Interviewer: The most distinctive residue at this site is a methionine on a loop beside a largely helical surface. The target is an ACB domain-containing protein from Ceratodon purpureus, possibly just one domain of it, and the binder is an 86-residue miniprotein.

Target sequence: MGLEDESQKMSPAVVETKEIPDSVNHADKLEEEFQKAVQEAKDIPDSIDHMDKLTLYGLFKTATVGKCNIEDPGMLNITANAKYRAWKLFEGKTKDEAKAEYITKITQIREDL

Starting binder: DDLERIIRRFLRIFERIIEFQEQQKHHDEDDDDDDDDDDDANWLKFDNSPESLLYYFYFYLLQQLGPNPRITRIYRRLLRRIRRRQ

Co-folded model of the target and the binder:
Amino acid sequence: MGLEDESQKMSPAVVETKEIPDSVNHADKLEEEFQKAVQEAKDIPDSIDHMDKLTLYGLFKTATVGKCNIEDPGMLNITANAKYRAWKLFEGKTKDEAKAEYITKITQIREDL
Amino acid sequence: DDLERIIRRFLRIFERIIEFQEQQKHHDEDDDDDDDDDDDANWLKFDNSPESLLYYFYFYLLQQLGPNPRITRIYRRLLRRIRRRQ
């Protein structure tokens, strides 16, 4: 007289769900992550590649302002020219695209440190 | 060849610009507060050292002329020269 119970499968993984956080709005989450990345940028050493600095600058200006809205400063101020060119490089992106790329770029730079 | 001659002439002019800005830096060193209103929102430092100015000009050339191994080699040679002066 033996009854076998082989239908009982307990799933302890149910206790720890992998549910996505309850973020309500993608735009609000993106903005929160963007602002966090902006804060993390403050911890990046000043010795990173110039191209990475310019990339972050251009993405930041596009993310916060959008299309470049200043005139070409000319070559008398080489630094201002470089900032302008970096902004122009990314101005075709939407603000949300620039925010996402900024976040990604910060992550990449920090991983390479 | 014509592109290479243009690049070489441009880089010689750039060497003059770096030397001029290095002298100007002694005159403007107490007024490095930039005129950019978003300075608080962008804390990345873009200094005016000769090394940085060389890169900014190199960046400009790449945007105007596209990627070019000759420009990159000349940039690296000039960068080494600047670093030996420092």
């Amino acid at each position: 007289m033996g009854l076998e119970d082989e239908s009982q499968k307990m799933s302890p993984a149910v206790v720890e769900t992998k549910e996505i956080p309850d973020s309500v709005n993608h735009a609000d989450k993106l903005e929160e992550e963007f602002q966090k990345a902006v804060q993390e940028a403050k911890d990046i050493p000043d010795s990173i590649d110039h191209m990475d600095k310019l990339t972050l600058y251009g993405l930041f200006k596009t993310a916060t302002v959008g299309k470049c809205n200043i005139e070409d400063p000319g070559m008398l101020n080489i630094t201002a020219n470089a900032k302008y060119r970096a902004w122009k490089l990314f101005e075709g992106k939407t603000k949300d695209e620039a925010k996402a790329e900024y976040i990604t770029k910060i992550t990449q730079i920090r991983e390479d440190l | 060849d014509d592109l290479e001659r243009i690049i070489r002439r441009f880089l010689r002019i750039f060497e003059r610009i770096i030397e001029f800005q290095e002298q100007q830096k002694h005159h403007d060193e107490d007024d490095d507060d930039d005129d950019d209103d978003d300075d608080d929102a962008n804390w990345l430092k873009f200094d005016n050292s000769p090394e940085s100015l060389l890169y900014y000009f190199y960046f400009y050339l790449l945007q105007q002329l596209g990627p070019n191994p000759r420009i990159t080699r000349i940039y690296r040679r000039l960068l080494r020269r600047i670093r030996r002066r420092q």

How do they meet?

Designer: The binder's first helix touches target I78, and its second runs past target H50, M51, R85 and that methionine, M75. The loop between them reaches target K53, Y57 and F60. Every structure and binding effect here comes from computation, with nothing measured in a laboratory.

Interviewer: Each round mutates the parent sequence, the best binder so far. Should I prioritize E51→Y with Y56→N?

Designer: No, predicted binding falls sharply. In the parent's second helix, E51 only grazes target H50, while Y56 packs against target H50, I78, T79 and A82. The mutant cannot be placed confidently. I suspect small, polar asparagine cannot replace that ring, though the mutations are not separated.

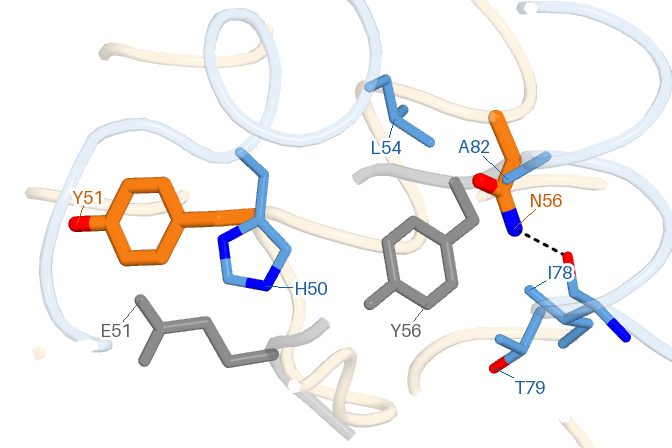
Y56→N and E51→Y near target H50, I78, T79 and A82, with old side chains gray, new ones orange and target residues blue. These views use one predicted model apiece and draw its polar contacts as dashes; a bond that most other predictions lack is treated as absent in the text.

Interviewer: Would L44→V with E51→K be worth keeping?

Designer: Not especially; predicted binding barely changes. In the binder's loop, the shorter valine keeps target K53 but loses target L56, and binder K45 leaves target D46. Position 51 still just brushes target H50, which may explain why reversing its charge matters so little.

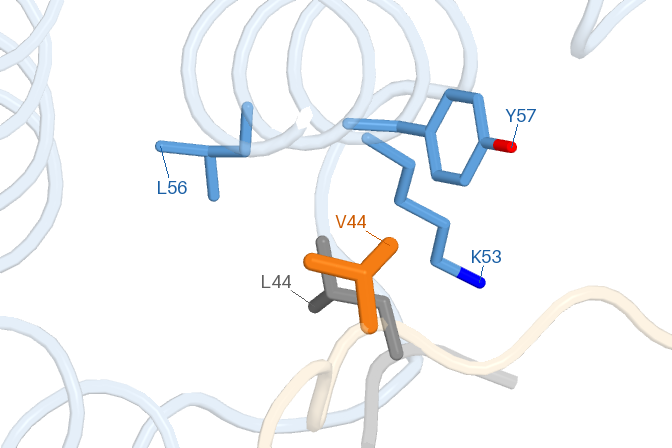
L44→V beside target K53, L56 and Y57.

Interviewer: Do W43→G and Q64→E leave affinity intact?

Designer: Predicted affinity actually increases, so this becomes the parent sequence. Glycine gives up the tryptophan's packing on target V38, A41 and K42, and binder A41 leaves target F60, but binder N42 now hydrogen-bonds to target Y102 and the backbone of target V38. On the second helix, E64 turns a glancing contact with target R85 into a salt bridge. A more flexible loop, the charge pair or both could be responsible.

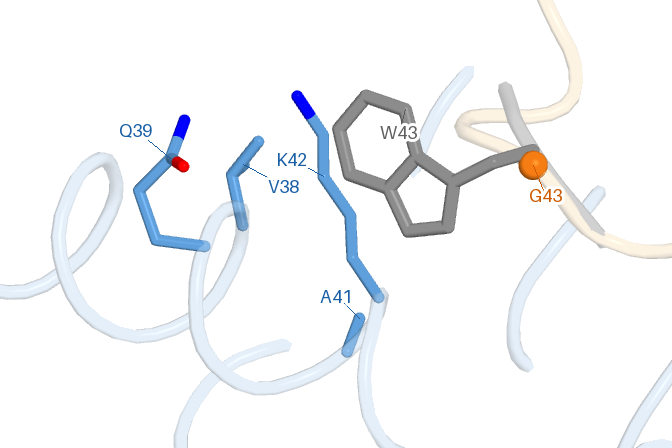
W43→G beside target V38, Q39, A41 and K42.

Interviewer: Would I17→F, F46→Y and Y55→Q help or hurt?

Designer: Hurt badly, by prediction, leaving no reliable bound arrangement. In the parent, I17 on the first helix touches target I78, loop residue F46 nestles among target K53, L54, Y57 and K83, and Y55 covers target H50, M51 and L54. Added bulk or polarity at any of these could be the cause.

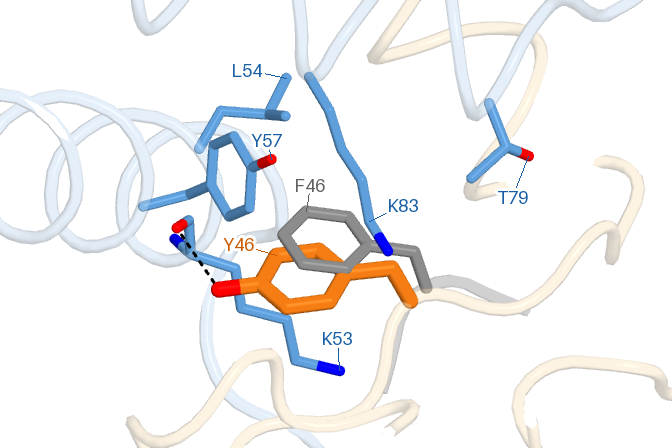
F46→Y among target K53, L54, Y57, T79 and K83.

Interviewer: Would A41→W with F59→Q tighten or loosen the grip?

Designer: The predicted grip loosens greatly. Tryptophan extends the loop's contact from target Y57 to target L56 and F60, though the loop shifts and binder D40 loses a salt bridge to target K61. On the second helix, F59 lies across target M51, L54, A82, R85 and A86, whereas glutamine hardly reaches M51. Uncovering that largely nonpolar patch is the likelier cost.

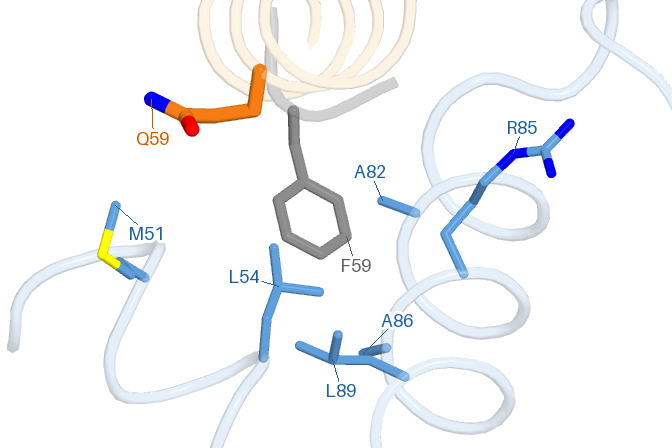
F59→Q facing target M51, L54, A82, R85, A86 and L89.

Interviewer: Is N42→W with Y56→T and E64→Q a priority?

Designer: No, expected binding drops steeply. These remove the asparagine that hydrogen-bonds to target V38 and Y102, the ring against target I78, and the charge paired with target R85. No dependable complex emerges to apportion blame, but losing Y56 again accompanies a collapse.

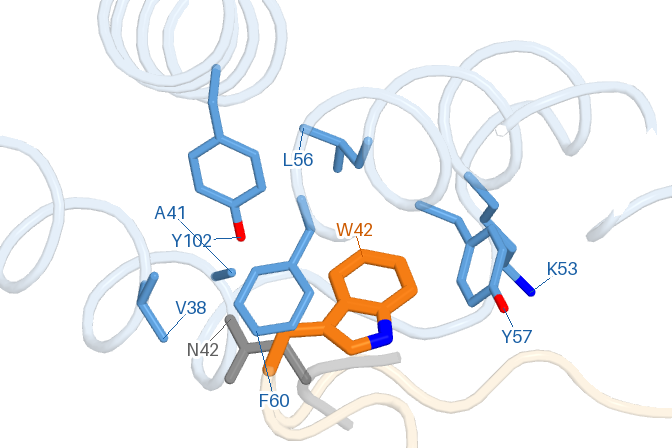
N42→W near target V38, A41, Y57, F60 and Y102.

Interviewer: If S52→Q and E64→F were adopted, would they be worth keeping?

Designer: No, modelled binding declines severely. The parent's S52, on the second helix, hydrogen-bonds to target H50, and E64 pairs with target R85. The mutant's position is uncertain, so I can only suggest that glutamine is too long for the serine's place, or that the ring fits poorly.

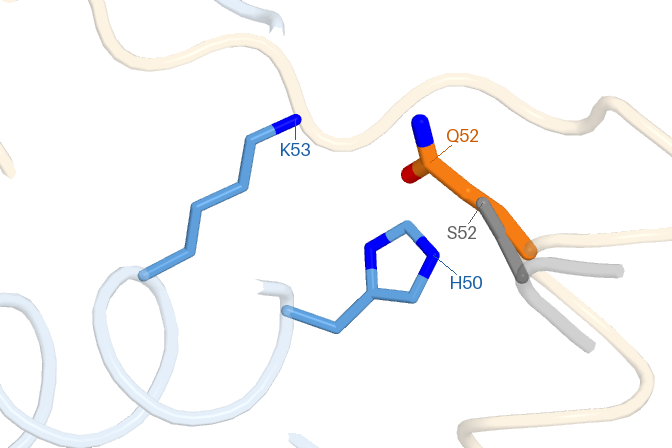
S52→Q beside target H50 and K53.

Interviewer: Does affinity hold with F10→Y, N42→A and Y60→F?

Designer: It is predicted to rise, and all these mutations enter the parent sequence. On the first helix, Y10 gains contact with target M75, as does I13, while I17 reaches target L76. Binder F60 keeps the tyrosine's contacts with target M75 and R85. A42 gives up the asparagine's hydrogen bonds but stays against target F60. Fuller nonpolar packing around the methionine plausibly helps, though no mutation earns the credit alone.

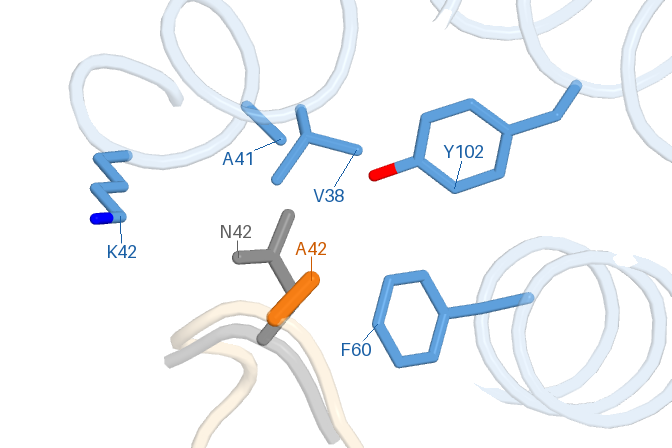
N42→A near target V38, F60 and Y102.

Interviewer: Do Y55→M and F59→L help or hurt?

Designer: They hurt predicted binding. Methionine retains only target H50, and leucine only target M51, where F59 now stretches as far as target L89. A new hydrogen bond from binder Q63 to target R85 does not compensate. Hydrophobicity alone seems insufficient without a ring's reach.

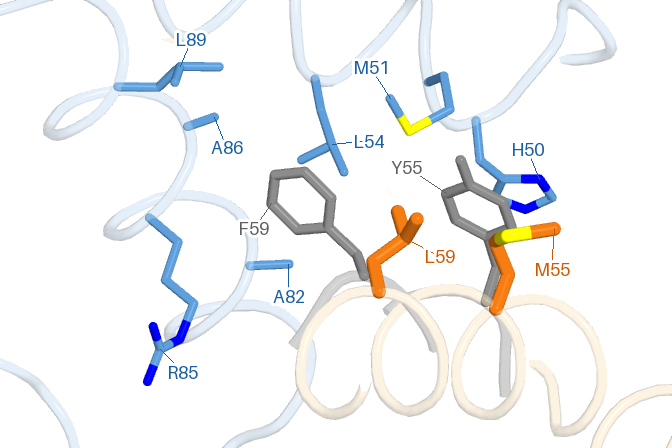
F59→L and Y55→M facing target H50, M51, L54, R85 and L89.

Interviewer: Would E51→D with F60→Y tighten the grip or loosen it?

Designer: Loosen it, the prediction says. Position 51 remains peripheral, and tyrosine still touches target M75 and R85. However, binder Y10 and I13 lose target M75, and I17 loses target L76. The restored hydroxyl may disturb the first helix's packing, although the aspartate could contribute.

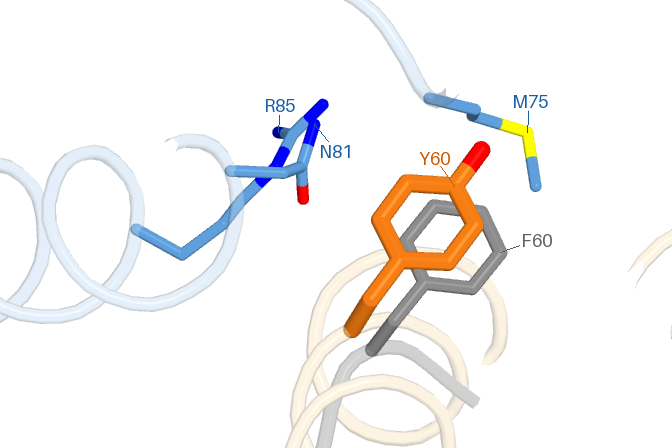
F60→Y beside target M75, N81 and R85.

Interviewer: Should N48→Q with Y55→F go high on my list?

Designer: No particular reason; computed binding is about the same. Glutamine preserves the loop's hydrogen bond to target T79, and phenylalanine keeps target H50, M51 and L54, so that hydroxyl looks dispensable. Binder F60 picks up target N81 without evident benefit.

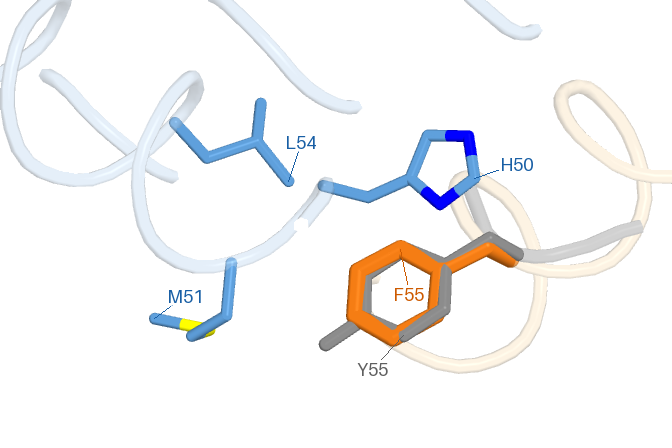
Y55→F against target H50, M51 and L54.

Interviewer: Are F46→Y, F59→Q and E64→D worth adopting?

Designer: No, predicted binding plummets, and no trustworthy pose remains. They add a hydroxyl near target L54 and Y57, remove the ring over target A82 and A86, and shorten the acid reaching target R85. Both F46→Y and F59→Q appear in earlier steep losses, so either could account for this.

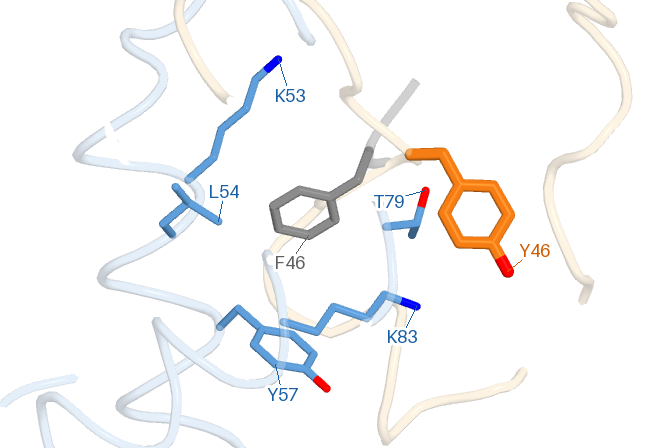
F46→Y surrounded by target K53, L54, Y57, T79 and K83.

Interviewer: Do A41→G and Y55→F preserve affinity?

Designer: Yes, predicted affinity is essentially intact. Glycine only skims target Y57, where alanine packs, and binder D40 stops packing against target K61. Phenylalanine again keeps the tyrosine's contacts. This stretch of loop appears forgiving.

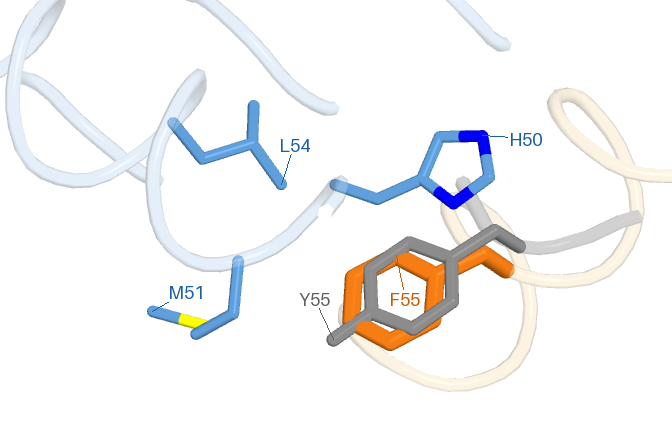
Y55→F next to target H50, M51 and L54.

Interviewer: Is E51→L with F59→I a help or a hindrance?

Designer: A hindrance to predicted binding. Leucine makes no lasting target contact, and isoleucine scarcely meets target M51. Binder Y56 also loses target I78, although Q63 hydrogen-bonds to target R85. A short, branched side chain apparently cannot span the phenylalanine's patch.

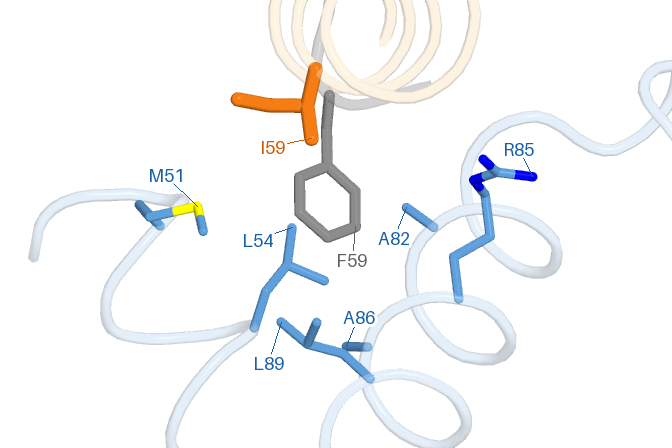
F59→I facing target M51, L54, A82, R85, A86 and L89.

Interviewer: Tighter or looser with F57→L and F59→T?

Designer: Much looser, as modelled. Position 57, on the second helix, is marginal to the interface with either side chain. Threonine hydrogen-bonds to target R85 but abandons the ring's broad packing, probably a poor trade. Binder I13 and F14 also lose target M75 and I78, respectively.

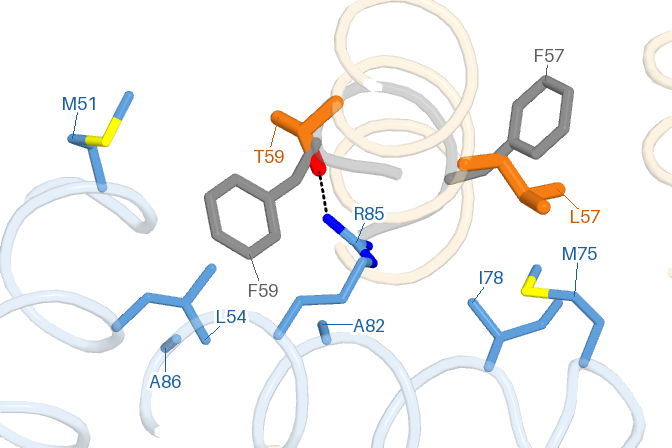
F59→T and F57→L near target M51, M75, I78 and R85.

Interviewer: Should I prioritize D34→P, L53→F and L62→Q?

Designer: No, predicted binding falls. Positions 34, in the loop, and 62, on the second helix, have no steady target contact before or after. L53 packs on target I78, but phenylalanine only grazes it, and the first helix loses contacts with target M75, L76 and I78. The larger ring may crowd the helices, though the other mutations could affect the fold.

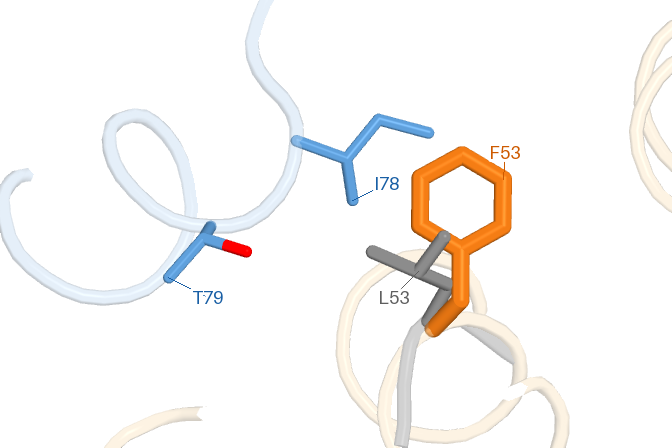
L53→F beside target I78 and T79.

Interviewer: Would Y55→D with E64→L be worth keeping?

Designer: Not especially; expected binding hardly moves. Aspartate gives up target M51 and L54 but hydrogen-bonds to target H50, perhaps compensating. Leucine loses the salt bridge to target R85. So neither the ring at 55 nor that charge pair looks essential, which argues against blaming the earlier losses on them alone.

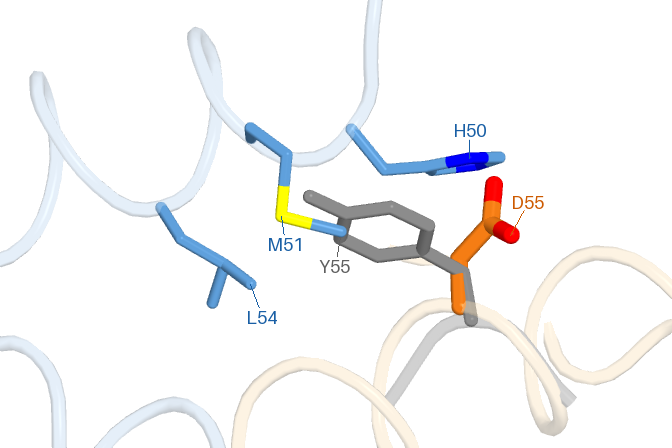
Y55→D beside target H50, M51 and L54.

Interviewer: Do K25→Q, N48→Q and P50→A leave affinity intact?

Designer: Yes, by prediction. Positions 25 and 50, on the first and second helices, make no sustained target contact either way. Q48 again keeps the hydrogen bond to target T79, as suits another amide, and binder F60 again touches target N81.

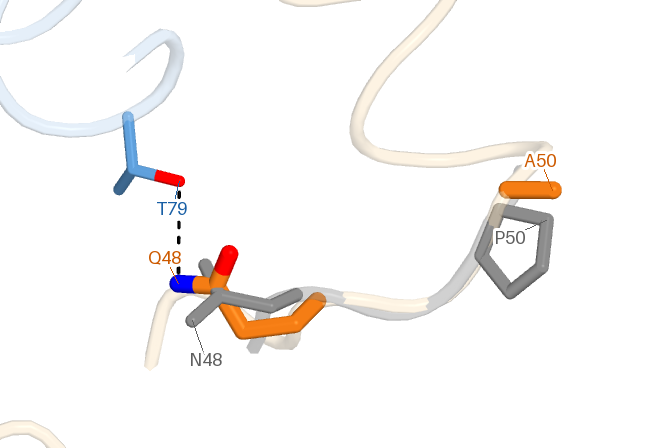
N48→Q and P50→A with target T79.

Interviewer: Which design is best overall?

Designer: The one carrying W43→G, Q64→E, F10→Y, N42→A and Y60→F. Its predicted binding is far better than the starting binder's, and its interface is modelled with confidence.

Final binder: DDLERIIRRYLRIFERIIEFQEQQKHHDEDDDDDDDDDDDAAGLKFDNSPESLLYYFYFFLLQELGPNPRITRIYRRLLRRIRRRQ

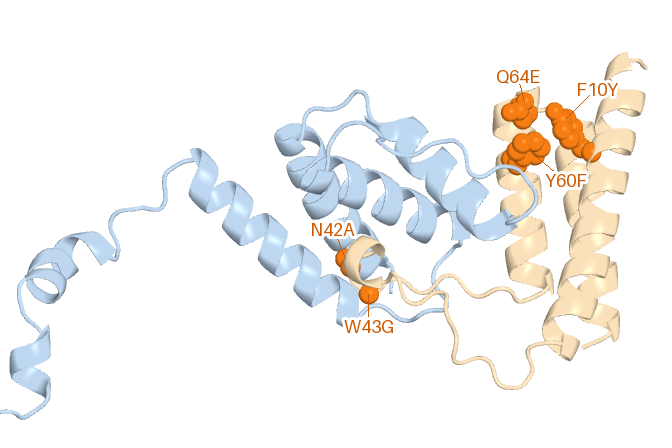
The final complex, with the target pale blue, the binder pale orange and side chains that differ from the start as orange spheres.

Interviewer: What does this target want from a binder?

Designer: The predictions favor broad aromatic packing. The clearest case is binder F59, over target M51, L54, A82, R85, A86 and L89, since every design with a smaller or polar replacement fares worse. They also favor keeping Y56 against target H50 and I78, F46 by target L54 and Y57, and a small S52 bonded to target H50, though each is only changed alongside other mutations.

Around target M75, L76 and I78, they favor a largely nonpolar cluster of binder Y10, I13, F14, I17, L53 and F60, with a flexible glycine at loop position 43. Either amide serves at 48, and 55 and 64 allow some variety. They suggest avoiding added hydroxyls at 46 and 60, extra bulk at 52 and 53, and any trade of the ring at 59 for a hydrogen bond.